Biochemist: The target is a type II toxin-antitoxin system RelE/ParE family toxin from Cyanobacteriota: MNYELEIKAEALADLEGLTQVVRDRIATKINWLAENFEYITPQPLTGNLTFLYKLRVGDYRVLYSFSTEKKIITVHQIGHRRDIYRA

The starting minibinder is: MSEEERFYRRLRRLVEEFGRAKERGDEEAMRRLAREIRRLFEEARGNPAKARAILRVMQEFFNSPVDPFDILEVAGYGNPSELMELLRAFQ

Folding the sequences together gives this model.
């Protein structure tokens, strides 16, 4: 039972700044997340009050939200773990 | 014990050993264990019971410090197309 993927413009721009190898690895893991989401425990972002969750891809992080009602995963931001933080 | 359960326990044990090697910074052990794990993934090609065991381990350790996605990268699956082809065999 697959979730649909929605990728926000900011996240698309983030991907454009990465090498093709890194982009492909992130895409592979995001797709796997969507295909297996019903078996996955989402990992919330630490500290604060957002509906954001994190996916680790090597040294990169993918920030996403999801709707169980719509079965959609929305990717909001992608960045290196040292650069990605909450504003 | 079923073939699936036996294979699952073999694979899970190796992933846990990889995790311990990682905690102690033993890069040689990490590379060795990653190659053993890769061999089990390859062994599971075309074998439904082993493929189900692979999937269970992938789901169990997803997004953890010992995520099989990361372990396979250490084992030389740096080519995303190759990795995707392998993973499709288990889904």
């Amino acid at each position: 039972m697959n979730y649909e993927l929605e990728i926000k413009a900011e996240a698309l721009a983030d991907l454009e700044g990465l090498t093709q190898v890194v982009r492909d690895r992130i895409a592979t893991k995001i797709n796997w997340l969507a295909e297996n989401f019903e078996y996955i425990t989402p990992q919330p972002l630490t500290g604060n009050l957002t509906f954001l969750y994190k996916l680790r891809v090597g040294d990169y992080r993918v920030l996403y939200s999801f709707s169980t009602e719509k079965k959609i995963i929305t990717v909001h931001q992608i960045g290196h773990r040292r650069d990605i933080y909450r504003a | 014990m079923s073939e699936e359960e036996r294979f699952y326990r073999r694979l899970r044990r190796l992933v846990e050993e990889f995790g311990r090697a990682k905690e102690r910074g033993d890069e040689e052990a990490m590379r060795r264990l990653a190659r053993e794990i890769r061999r089990l993934f390859e062994e599971a090609r075309g074998n439904p019971a082993k493929a189900r065991a692979i999937l269970r381990v992938m789901q169990e350790f997803f997004n953890s410090p010992v995520d099989p996605f990361d372990i396979l990268e250490v084992a030389g699956y740096g080519n995303p197309s190759e990795l995707m082809e392998l993973l499709r065999a288990f889904q």

Structural biologist: All structures and binding changes here are computed predictions, not observations.

Biochemist: In the first round, could D67Y cost the binder some of its grip?

Structural biologist: Yes, the predicted grip loosens sharply. The binder's loop residue D67 forms a salt bridge with target K29, which neutral tyrosine cannot replace. The variant has no reliable docking position, so its contacts are unknown.

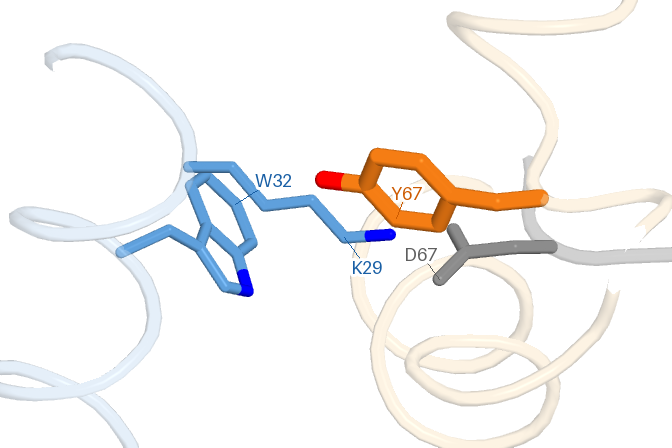
D67Y near target K29 and W32, with the old side chain gray, the new one orange and target residues blue. Dashes in these pictures mark polar contacts in a single prediction; the description keeps to bonds found in a majority of the models.

Biochemist: With P80K in helix 5, would the binder hold on more firmly?

Structural biologist: No, far less firmly, by prediction. Lysine rests against target D24 as proline does, without forming a salt bridge. Farther off, binder N63 trades its contacts with target Q43, K54 and L55 for a hydrogen bond to the T41 backbone. Losing the rigid proline may shift the fit.

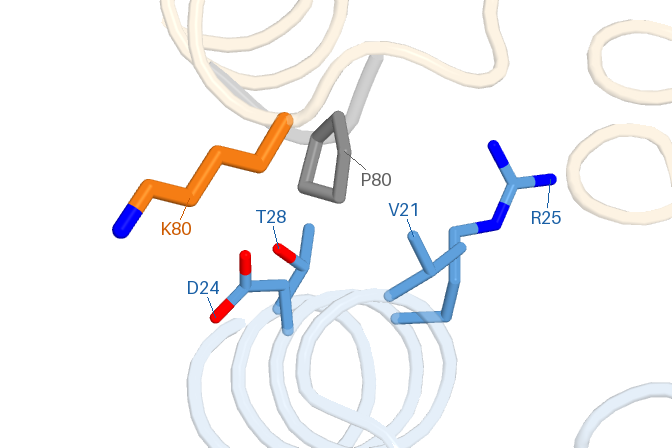
P80K beside target D24, R25 and T28.

Biochemist: Would a variant with L55Y and D67Q outcompete the parent sequence?

Structural biologist: No, it is expected to lose badly, and no convincing complex emerges. The binder's L55, in helix 3, only grazes target W32 and N36, while D67Q again removes the charge facing target K29. That charge is a suspect, but the two effects cannot be separated.

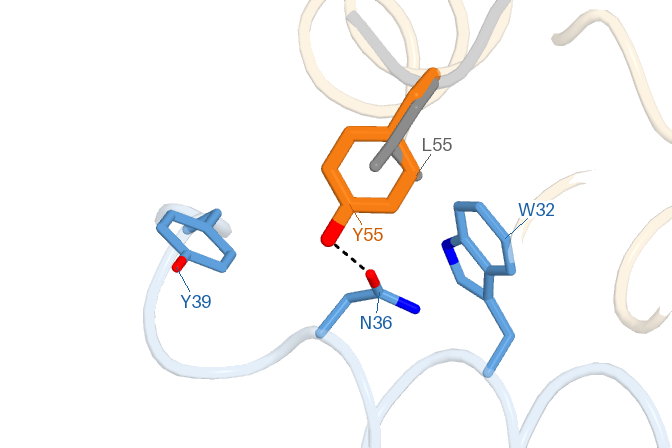
L55Y near target W32, N36 and Y39.

Biochemist: Does binding get better or worse with F69W in helix 4?

Structural biologist: Worse, the prediction says. Tryptophan keeps phenylalanine's packing against target K29 and W32 and also reaches T28, while binder P80 and M84 pick up contacts. Those gains don't explain the decline, though the larger ring may fit less comfortably.

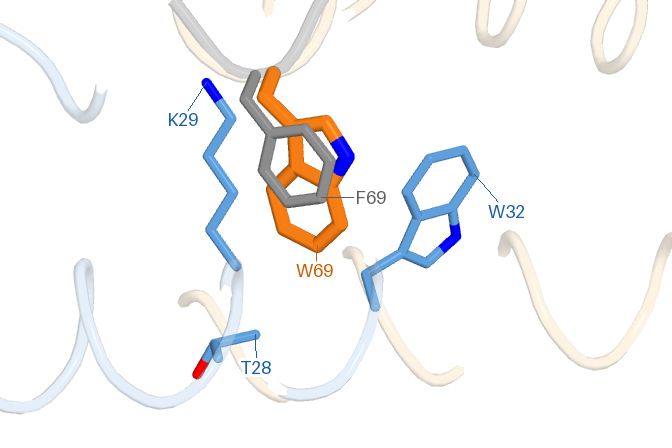
F69W against target T28, K29 and W32.

Biochemist: Is the binder worse after S64G and L87M?

Structural biologist: Yes, it is predicted to bind worse. Loop residue S64 only brushes target R56, whereas glycine hydrogen-bonds to it through its backbone. In helix 5, methionine reaches target W32 where leucine has no lasting contact. Added flexibility might offset these gains, but neither substitution is isolated.

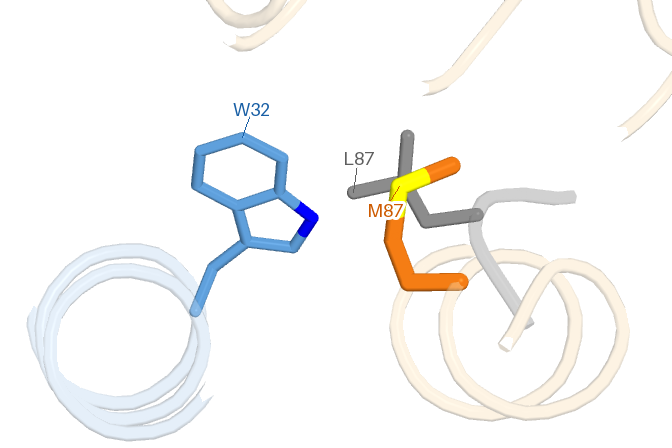
L87M beside target W32.

Biochemist: What is the expected outcome of F62D?

Structural biologist: Greatly diminished binding is expected, with no dependable bound arrangement. From helix 3, the binder's F62 nestles among target K29, W32, L33, I40 and L55. A short, charged aspartate is presumably ill suited to that largely hydrophobic pocket.

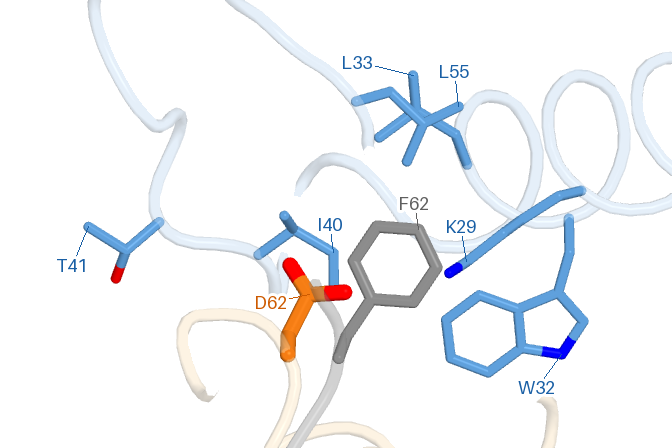
F62D laid onto the earlier design's pose, among target K29, W32, L33, I40 and L55.

Biochemist: Could Q91S, at the binder's C-terminus, loosen its grip?

Structural biologist: Yes, the modelled grip loosens greatly, and the binder's placement becomes uncertain. Q91 makes only glancing contact with target W32 and E35, too little to account for so large an effect.

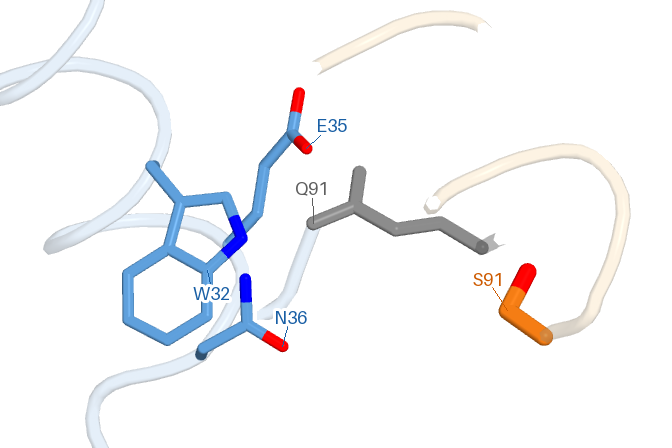
Q91S near target W32, E35 and N36.

Biochemist: Would D70S in helix 4 give a firmer hold?

Structural biologist: No, the computed hold is much weaker. Aspartate skims target K29 and G58, while serine makes no sustained contact. The interface also rearranges: binder Q59 leaves target W32, and binder N63 swaps its bonds to target Q43 and K54 for one to T41. Negative charge may help orient the binder against this basic patch.

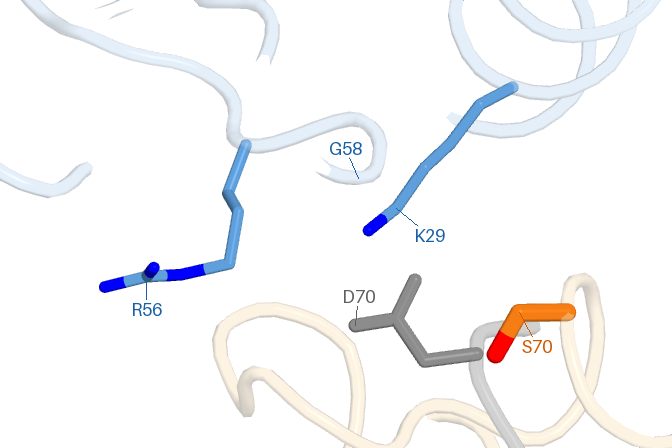
D70S near target K29, R56 and G58.

Biochemist: Would the L87Y variant outcompete the parent sequence?

Structural biologist: No, it is predicted to fall far behind, without a trustworthy docking position. The binder's L87 has no persistent target contact to lose, so the cause is unclear. The bulky ring might crowd the interface or the binder's own helices.

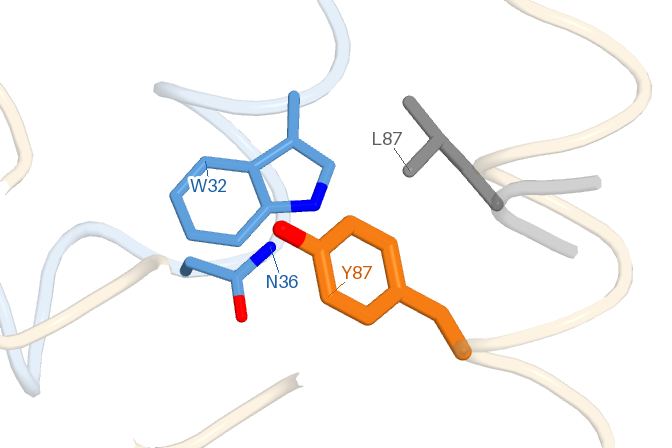
L87Y laid onto the earlier design's pose, near target W32 and N36.

Biochemist: Which way does binding go with Q59S and F69Y?

Structural biologist: Much worse, by prediction, with no reliable complex. Q59, in helix 3, lies against target W32 and Y39 and hydrogen-bonds to N36, a span serine is probably too short for. F69Y adds a hydroxyl to the ring that meets target K29 and W32. Either could be responsible.

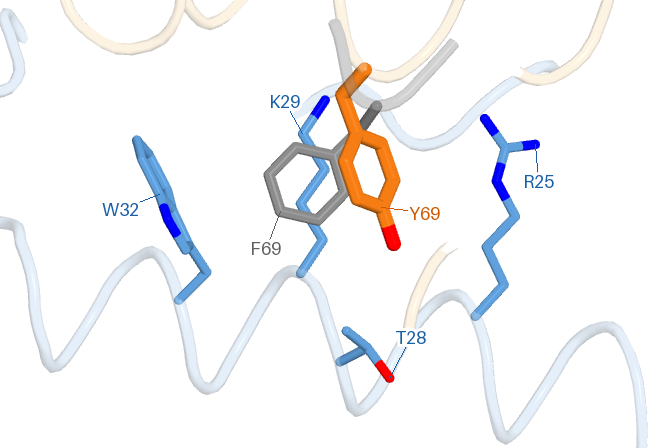
F69Y near target T28, K29 and W32.

Biochemist: Does N63F make a worse binder than the parent sequence?

Structural biologist: Yes, modelled binding is worse. This loop asparagine hydrogen-bonds to target Q43 and the backbone of strand residues K54 and R56. Phenylalanine gives that up to pack against target L33, I40, T41, P42, Q43 and L55. Extra packing seems a poor substitute for those directional bonds.

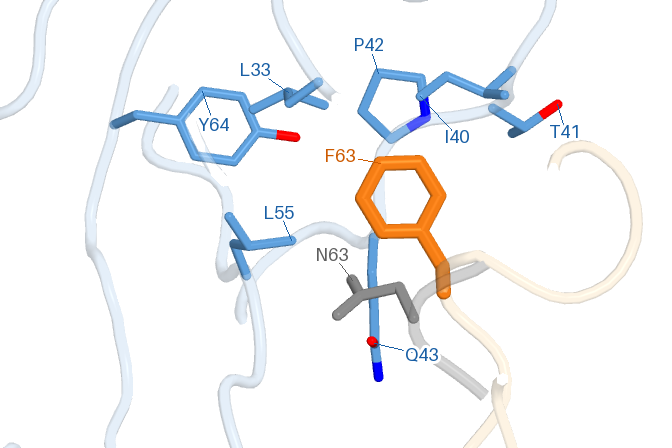
N63F among target L33, I40, T41, P42, Q43 and L55.

Biochemist: What should we expect from L55F with E73D?

Structural biologist: Much weaker predicted binding. Phenylalanine turns leucine's light touch into packing against target W32, N36 and Y39, and the shorter aspartate in helix 4 keeps the salt bridge to target R25. However, binder Q59 loses target W32 and N36, bonding to the Y39 backbone instead. The new ring may displace it, though E73D could also contribute.

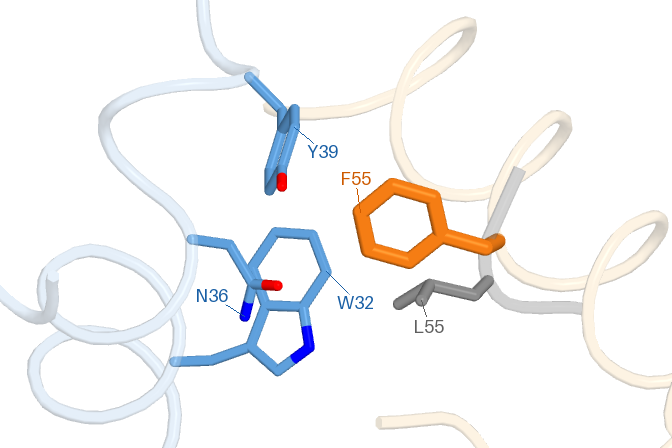
L55F against target W32, N36 and Y39.

Biochemist: Could F62Y cost the binder some grip?

Structural biologist: No, the predicted grip tightens. Tyrosine keeps the ring against target W32, I40 and L55, and its hydroxyl hydrogen-bonds to the T41 backbone. Its own backbone bonds to target K29, and binder R88 gains a salt bridge with target E35. The pocket appears to suit an aromatic ring with a polar tip. This variant becomes the parent sequence.

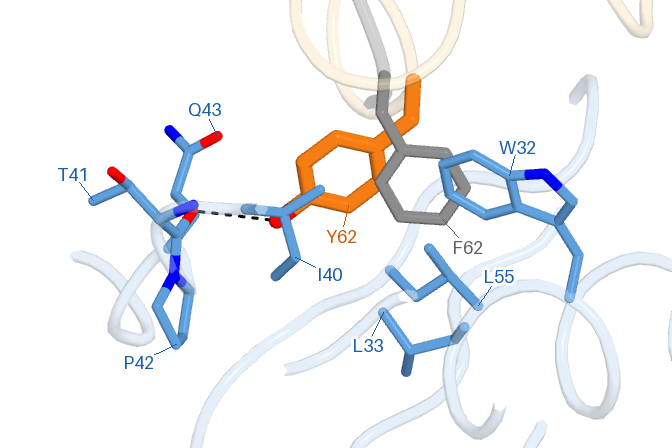
F62Y among target W32, I40, T41 and L55.

Biochemist: With F69L and L87G added, would it hold on more firmly?

Structural biologist: No, the expected hold is far weaker, and the docking is uncertain. Leucine removes the aromatic face that meets target K29 and W32. Glycine replaces a residue with no regular target contact but may destabilize helix 5. Their shares of the loss are unknown.

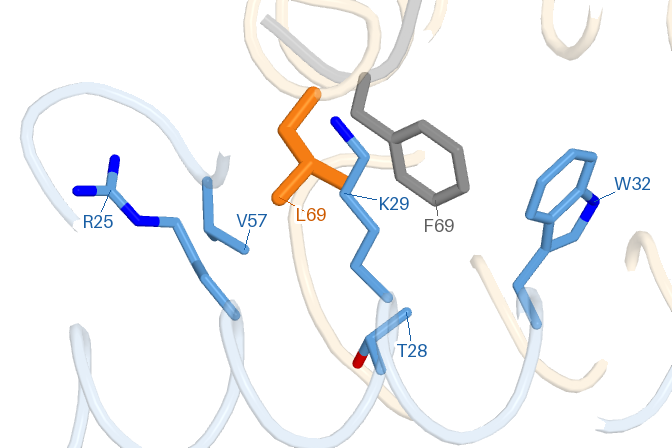
F69L laid onto the earlier design's pose, near target T28, K29 and W32.

Biochemist: Would Y62A with M84E outcompete the parent sequence?

Structural biologist: No, it loses heavily in the prediction, with no credible bound position. Alanine can supply neither tyrosine's pocket packing nor its bond to target T41. Glutamate puts a charge where helix 5's methionine leans on target T28. Both changes could plausibly hurt.

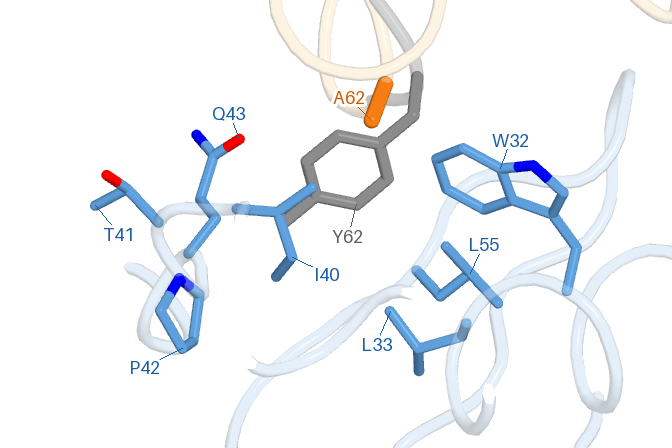
Y62A laid onto the earlier design's pose, among target W32, I40, T41 and L55.

Biochemist: Is binding better or worse with N63M and E73W?

Structural biologist: Far worse, as computed. Methionine lies against target Q43, K54, L55 and R56 without asparagine's hydrogen bonds. Tryptophan contacts target D24 and R25 but gives up the R25 salt bridge. The result echoes N63F, although this pair cannot assign blame.

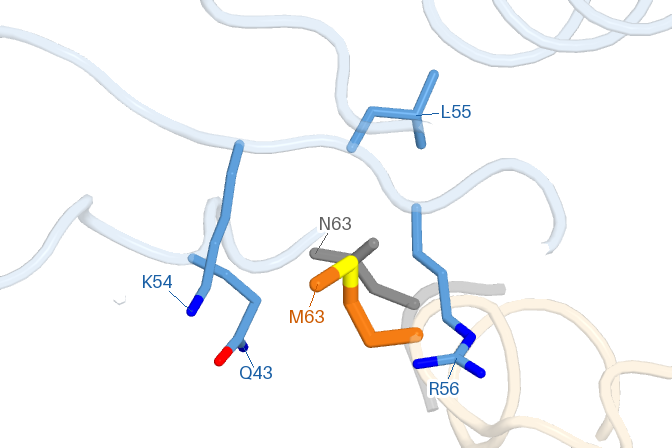
N63M beside target Q43, K54, L55 and R56.

Biochemist: Is the binder worse after L55F and Q59I?

Structural biologist: No, it is predicted to bind better. Phenylalanine packs against target N36 and Y39, where this parent's leucine has no stable contact. Isoleucine gives up glutamine's hydrogen bond to target N36 but keeps the packing on W32, Y39 and I40. Binder L87 and Q91 also reach target W32 and N36, respectively. The ring may sit better beside isoleucine than glutamine, but neither substitution earns the credit alone. Both enter the parent sequence.

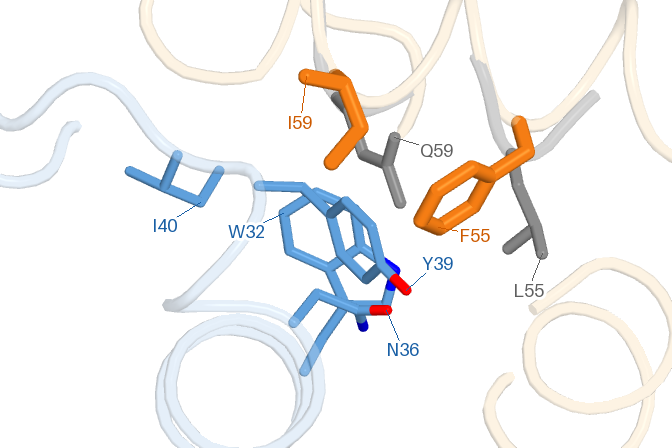
Q59I and L55F against target W32, N36, Y39 and I40.

Biochemist: What is the expected outcome of E73Q?

Structural biologist: Essentially unchanged predicted binding. Glutamine loses the salt bridge but still lies along target R25, while binder I59 slips off target I40. The charge at 73 seems dispensable in this background. The parent sequence keeps E73.

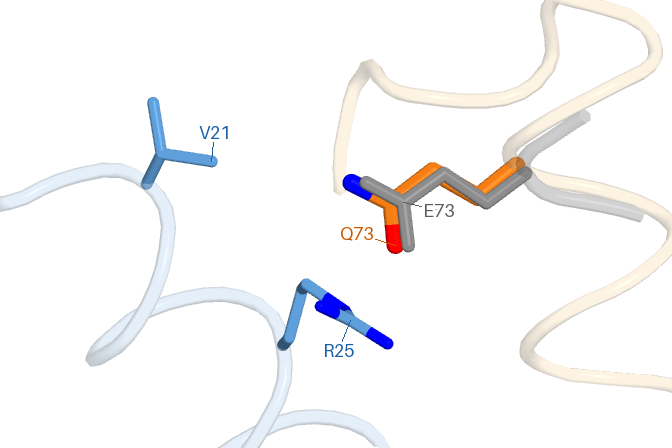
E73Q near target V21 and R25.

Biochemist: Which design is best overall?

Structural biologist: The one carrying L55F, Q59I and F62Y, which has a confidently modelled interface and is predicted to bind far better than the start: MSEEERFYRRLRRLVEEFGRAKERGDEEAMRRLAREIRRLFEEARGNPAKARAIFRVMIEFYNSPVDPFDILEVAGYGNPSELMELLRAFQ

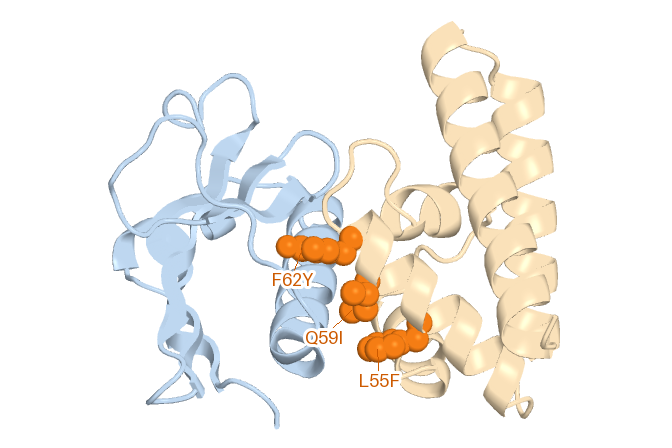
The final complex, with the target pale blue, the binder pale orange and side chains that differ from the start as orange spheres.

Biochemist: So what does this target want from a binder?

Structural biologist: The predictions favor hydrophobic cover around target W32, with precise polar contacts alongside. Tyrosine at binder position 62 fills the pocket lined by target W32, L33, I40 and L55 and bonds to the T41 backbone. Binder F55 and I59, favored as a pair, cover the patch around target Y39, while binder M58, F69, M84 and L87 surround W32.

They also favor asparagine at binder 63, bonding to target Q43 and the strand backbone, and aspartates at binder 67 and 70, facing target K29 and R25. Binder 73 tolerates glutamine. At the rim, proline at binder 80 and glutamine at 91 are worth keeping.

The predictions argue against a small, charged residue at binder 62, hydrophobic replacements at 63, and bulkier rings at 69 or 87. Extra contacts alone do not promise better predicted binding, and even residues that scarcely meet the target can be costly to change.